The target is an AraC family ligand binding domain-containing protein from Ruminococcus gnavus, and the sequence used may represent just one of its domains.

Target sequence: MSIIDNIRLTFLYIEFYSMGKTWVYPESYIPYNIFRYIEKGKAEFCIDGEEITVKENQIVYIPQGCRMSCRALSESFEFYSLRFTTSVFYEGEDVLKEYYGIPRIIENENEDYYFKEICKWVKKDCRVKNCFVRGYLDLLIGTLAMLFMIS

Starting sequence of the 67-residue minibinder: DIIEIAEFLVELVGSSLSKEEKKQLFQEAIDVLYLMERSGNQLSDEEIVEVLVNIIRVYIRRAKKEQ

The site on the target includes strand residues T10, L12, Y13, Y29 and R67, along with loop residues Y32, Q64 and F89. The binder meets it with helices 2 and 3 and the loop between them. All structures and binding effects here come from computation rather than measurement. Substitutions are always in the binder and are made on the working design, the best one so far.

## Design 1

Binder loop residue N41 hydrogen-bonds to the target backbone at F11 and L12, and R61 in helix 3 does so at Y90. What does N41M + R61E do?

Result: Predicted binding is improved, and this becomes the working design. M41 settles against target F11, V122, N130 and V133. Binder G40 and Q42 gain backbone hydrogen bonds to target K129 and N130, and binder E47 forms a salt bridge with R134. Nonpolar burial and these new bonds plausibly outweigh the lost backbone bonds and E61's proximity to the like-charged target E91.

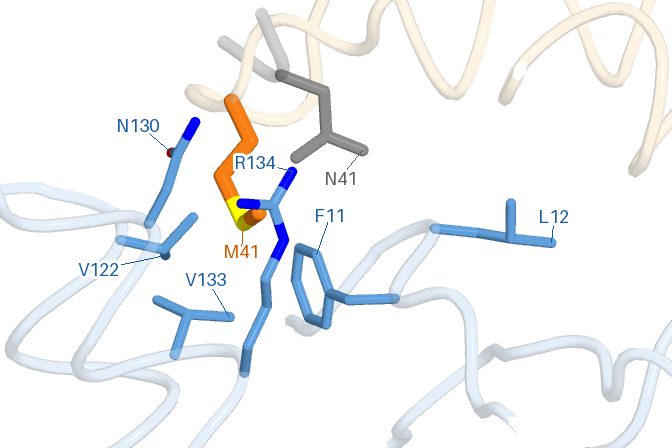
N41M near target F11, V122, N130 and V133, with the old side chain gray, the new one orange and target residues blue. These views use one predicted model apiece and draw its polar contacts as dashes; some don't hold up in repeat predictions, and the text doesn't count them.

## Design 2

Binder L35 in helix 2 rests on target Y13, Y32 and R83, while V58 in helix 3 touches target Q64. How does L35D + V58T fare?

Result: Computed binding goes down sharply. D35 forms a salt bridge with target R83 but leaves Y32, and T58 hydrogen-bonds to target Q64. The new bonds may not repay the cost of stripping water from polar groups at formerly nonpolar positions.

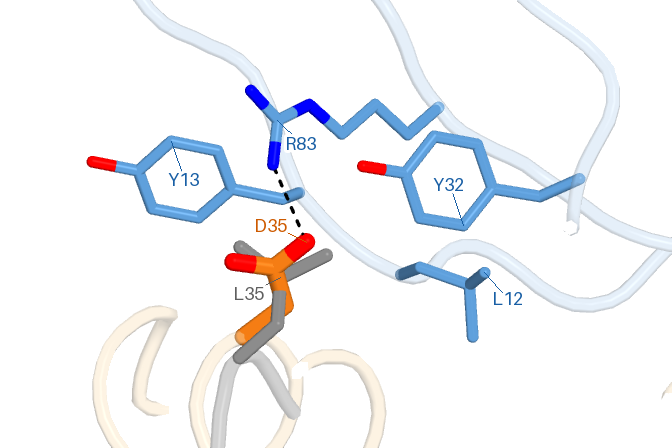
L35D beside target L12, Y13, Y32 and R83.

## Design 3

In binder helix 3, V58 touches target Q64, and R62 pairs with target D48 and hydrogen-bonds to the G65 backbone. What follows from V58M + R62Y?

Result: The pair is disfavored by the calculation. M58 spreads over target Q64, G65 and F89, while Y62 exchanges arginine's bonds for contact with target Y29 and a hydrogen bond to R67. Binder N54 loses its bond to the target V88 backbone, possibly because methionine crowds the area, though neither substitution is tested alone.

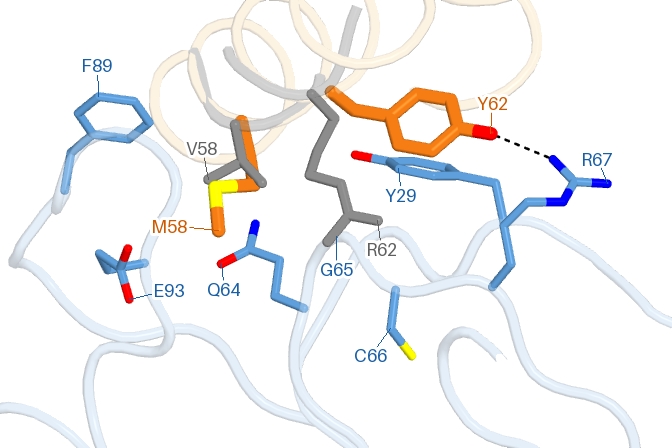
V58M + R62Y with target Y29, Q64, G65, R67 and F89.

## Design 4

Binder L35 lies against target Y13, Y32 and R83, and E66 in helix 3 forms a salt bridge with target R67. What is the effect of L35Q + E66S?

Result: Predicted binding is greatly reduced. The binder cannot be placed reliably, so no new contacts can be read. Losing the nonpolar leucine, the salt bridge or both could be responsible.

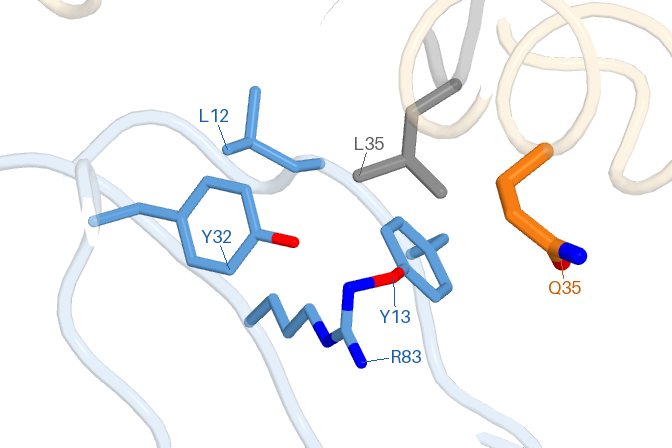
L35Q among target L12, Y13, Y32 and R83.

## Design 5

Binder E28 in helix 2 contacts target Y29. N54, in binder helix 3, hydrogen-bonds to target Q64 and the backbone of T86 and V88. How does E28D + N54K compare?

Result: It is predicted to impair binding severely, and no dependable bound arrangement emerges. Asparagine's compact amide both donates and accepts hydrogen bonds, a role that the long, charged lysine probably cannot fill. The shorter D28 may also contribute.

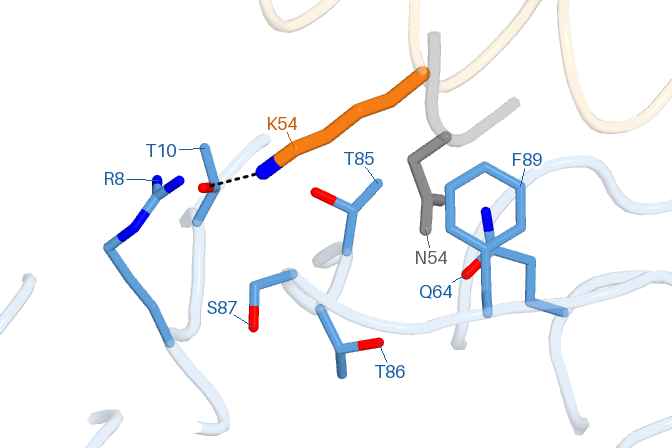
N54K near target Q64, T85, T86 and F89.

## Design 6

Binder loop residue L43 only grazes target T10, F11 and R134, whereas binder N54 bonds to target Q64, T86 and V88. What happens with L43F + N54W?

Result: Computed binding goes down. F43 meets target F11, and W54 lies on target V88 and F89 without the asparagine's hydrogen bonds. Aromatic contact appears to be a poor exchange for that polar network.

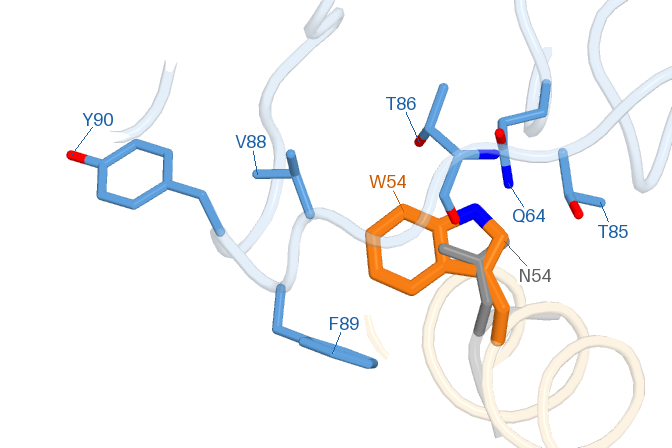
N54W with target Q64, T86, V88 and F89.

## Design 7

Binder E28 touches target Y29, M41 sits among target F11, V122, N130 and V133, and E47 in helix 3 pairs with target R134. Where does E28F + M41Y + E47Y lead?

Result: The calculation strongly disfavors it. F28 stays on target Y29, Y41 leaves target V122 and hydrogen-bonds to R134, and Y47 bonds to the target F11 backbone. The lost salt bridge and a rigid ring replacing flexible methionine are both plausible costs.

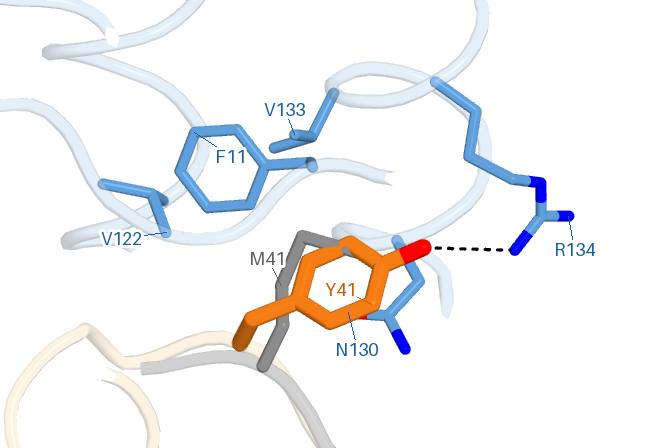
M41Y beside target F11, V122, N130, V133 and R134.

## Design 8

Binder E28 and loop residue S39 contact target Y29 and Y13, respectively. What does E28W + S39M do?

Result: Predicted binding is much reduced. W28 covers target Y29 and P31, and M39 reaches target F11, Y13 and V122, while binder M41 loses V122. The two methionines may compete for space, but the contacts do not explain so large a drop.

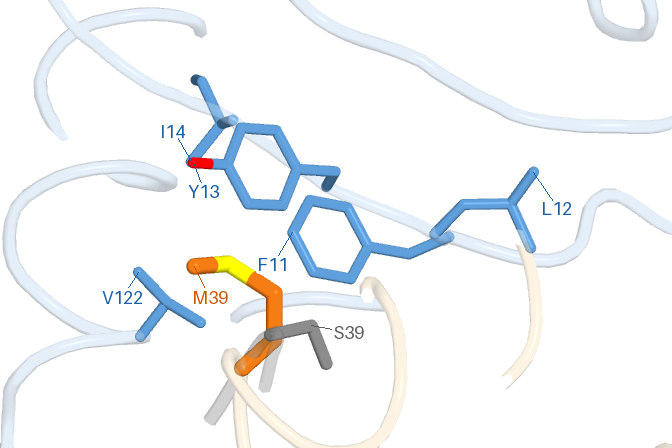
S39M near target F11, Y13, I14 and V122.

## Design 9

Binder E61 sits beside the negatively charged target E91, and binder R62 bonds to target D48 and G65. How does E61Y + R62K fare?

Result: Predicted binding is essentially unchanged, and the working design is retained. Y61 removes the like-charge pairing, touches target F89 and hydrogen-bonds to the G92 backbone. K62 still touches target G65 but makes neither of arginine's bonds, so gains and losses may cancel.

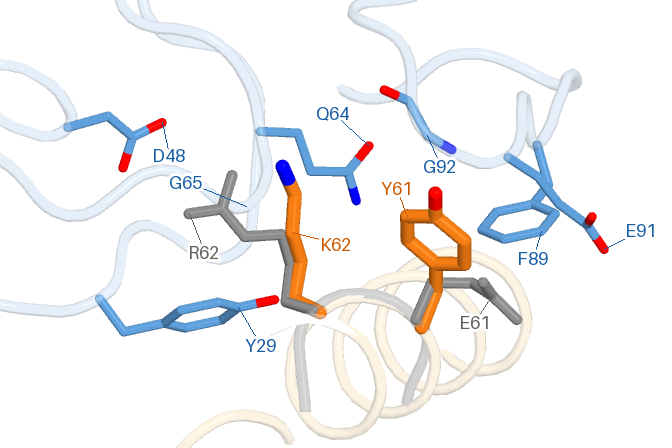
E61Y + R62K with target D48, G65, F89, E91 and G92.

## Design 10

Binder Q24 in helix 2 brushes target R67, S39 rests on target Y13, and L43 lightly contacts target T10, F11 and R134. What follows from Q24Y + S39Q + L43Y?

Result: Computed binding goes up, and all three substitutions enter the working design. Q39 keeps target Y13, adds V122 and hydrogen-bonds to the I14 backbone, while its own backbone bonds to K129. Y43 lies on target T10 and bonds to the F11 backbone. Since Y24 only skims target Y29, the loop's new bonds to the strand are the likelier explanation.

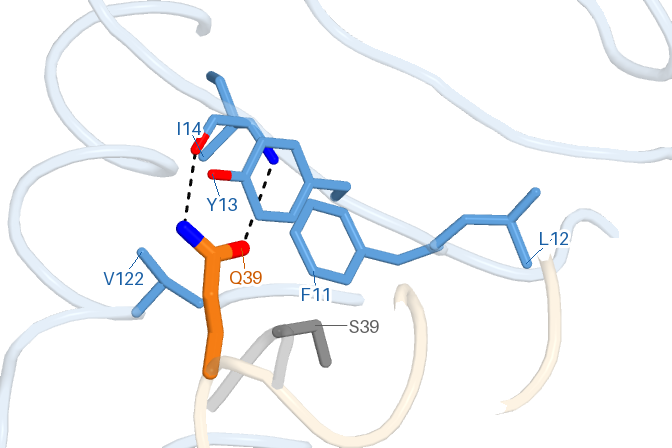
S39Q beside target F11, Y13, I14 and V122.

## Design 11

Binder M36 in helix 2 contacts target L12, and V58 now touches target Q64 and F89. What is the effect of M36E + V58L?

Result: The pair is heavily disfavored by the calculation. The binder shifts, E36 finds no lasting partner, and L58 moves to target P31. Binder V32 and L35 lose target Y32 and Y13, respectively. A charge beside nonpolar L12, extra bulk at position 58, or both may unseat the helices.

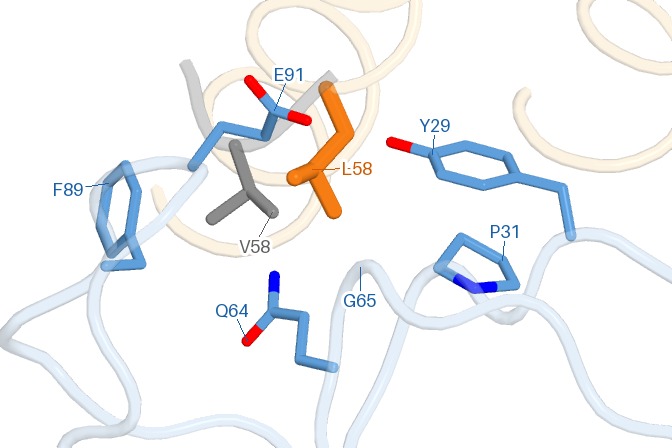
V58L near target P31, Q64, G65 and F89.

## Design 12

Binder E28 now makes only marginal contact with target P31, while R62 touches target Y29 and bonds to D48 and G65. How does E28I + R62Y compare?

Result: It is predicted to improve binding and becomes the working design. I28 lies against target Y29 and P31, and Y62 contacts target Y29 and hydrogen-bonds to R67. Better nonpolar coverage of Y29 may outweigh the salt bridges lost by binder residues 62 and 66. R62Y also appears in the disfavored design 3, so its value seems to depend on the accompanying substitutions.

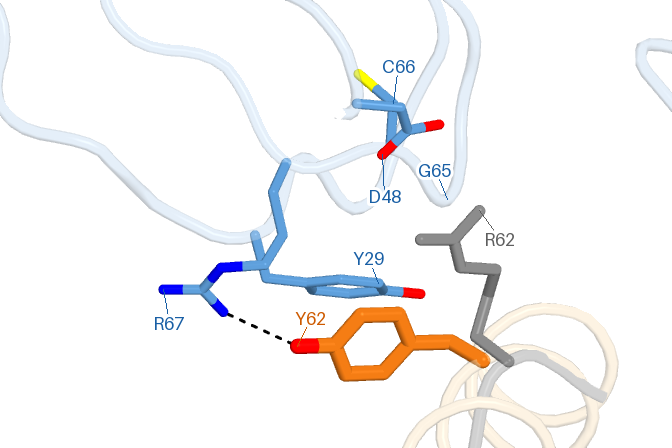
R62Y with target Y29, D48, G65 and R67.

## Design 13

Binder E47 pairs with target R134, and N54 hydrogen-bonds to target Q64, T86 and V88. What happens with E47D + N54F?

Result: Computed binding falls steeply, leaving no trustworthy model of the complex. Phenylalanine cannot reproduce the amide's hydrogen bonds, and aspartate may be too short to reach R134. Either could account for the loss.

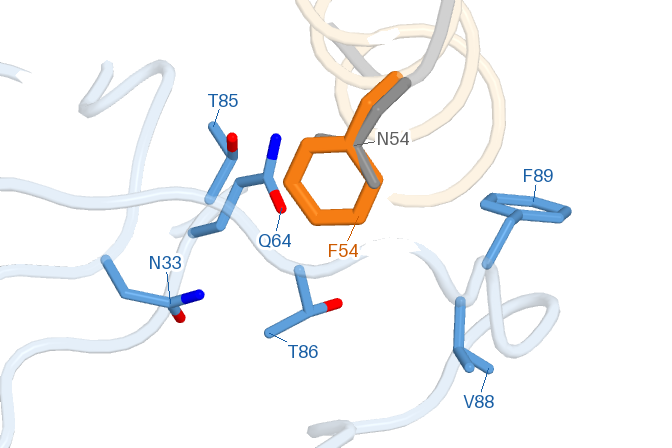
N54F overlaid on the earlier design's pose, near target Q64, T86, V88 and F89.

## Design 14

Binder E47 holds its salt bridge to target R134, and V58 sits against target Q64 and F89. Where does E47R + V58L lead?

Result: Predicted binding is sharply reduced, and the binder's placement is uncertain. R47 would probably repel target R134. V58L is shared with design 11, so it is also suspect.

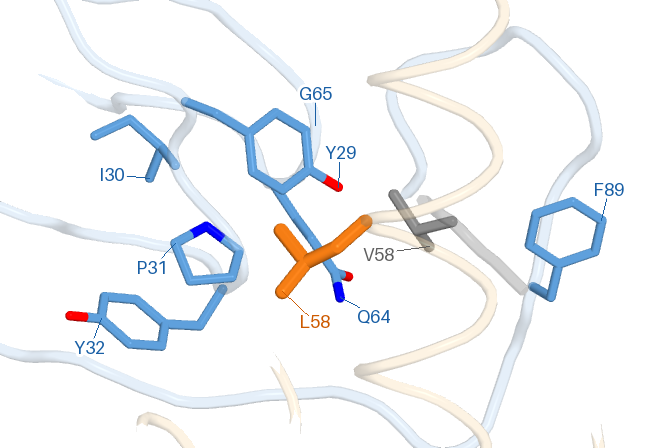
V58L superimposed on the earlier design's pose, with target P31, Q64 and F89.

## Design 15

In binder helix 3, I55 grazes target P31, Q64 and T85, E61 touches target F89 and E91, and Y62 engages target Y29 and R67. What does I55A + E61Q + Y62V do?

Result: The combination is predicted to impair binding. A55 remains peripheral, Q61 hydrogen-bonds to the target E91 backbone, and V62 touches target Y29 and G65 but loses R67. Shrinking two side chains may cost more than relieving the charge repulsion gains.

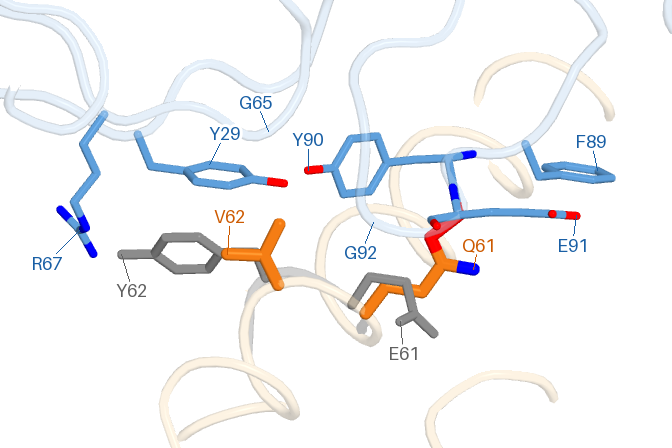
E61Q + Y62V beside target Y29, G65, R67 and E91.

## Design 16

Binder Q39 bonds to target I14 and K129, V51 in helix 3 rests on target T10 and L12, and Y62 contacts target Y29 and R67. How does Q39I + V51F + Y62D fare?

Result: Computed binding goes down a long way, with no reliable bound structure to inspect. A lost side-chain hydrogen bond at 39, crowding at 51 and removal of the ring at 62 are all possible causes.

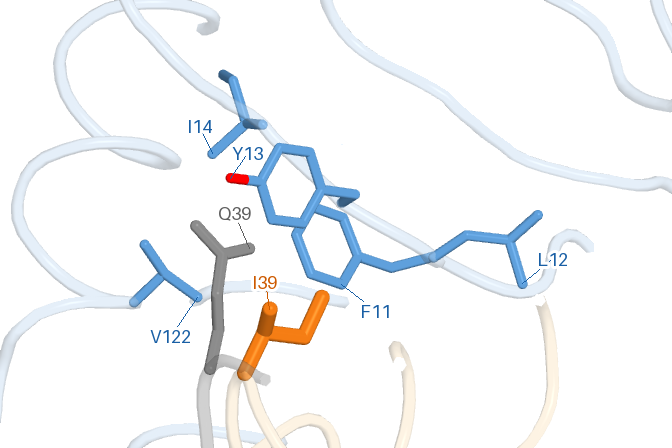
Q39I placed on the earlier design's pose, near target Y13, I14 and V122.

## What the target wants

The best overall is design 12, whose predicted binding is far better than the starting design's and whose interface is confidently modelled. It carries Q24Y + E28I + S39Q + N41M + L43Y + R61E + R62Y.

Final sequence: DIIEIAEFLVELVGSSLSKEEKKYLFQIAIDVLYLMERQGMQYSDEEIVEVLVNIIRVYIEYAKKEQ

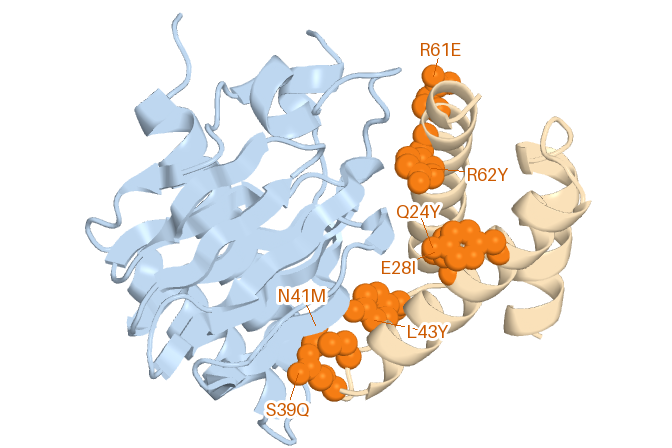
The whole final complex, with the target pale blue, the binder pale orange and side chains that differ from the start as orange spheres.

Because substitutions always come in groups, preferences at single positions are inferences. Along binder helix 2, the predictions favor aliphatic side chains: I28 on target Y29 and P31, and V32, L35 and M36 over target L12, Y13 and Y32. In the binder loop, they favor flexible, nonpolar M41 among target F11, V122 and V133, flanked by Q39 and Y43, whose polar tips can reach the target's strand backbone.

Along binder helix 3, the predictions favor acidic E47 opposite target R134, small nonpolar V51 and V58, and the amide of N54 bonding to target Q64, T86 and V88. Aromatic Y62 suits target Y29 and R67 when accompanied by I28, while position 61 appears more tolerant.

The calculation disfavors designs that put polar or charged residues at binder positions 35 or 36, aromatic rings at 28 or 41, nonpolar side chains at 39, or larger ones at 51 or 58, as well as those that replace E47 or N54.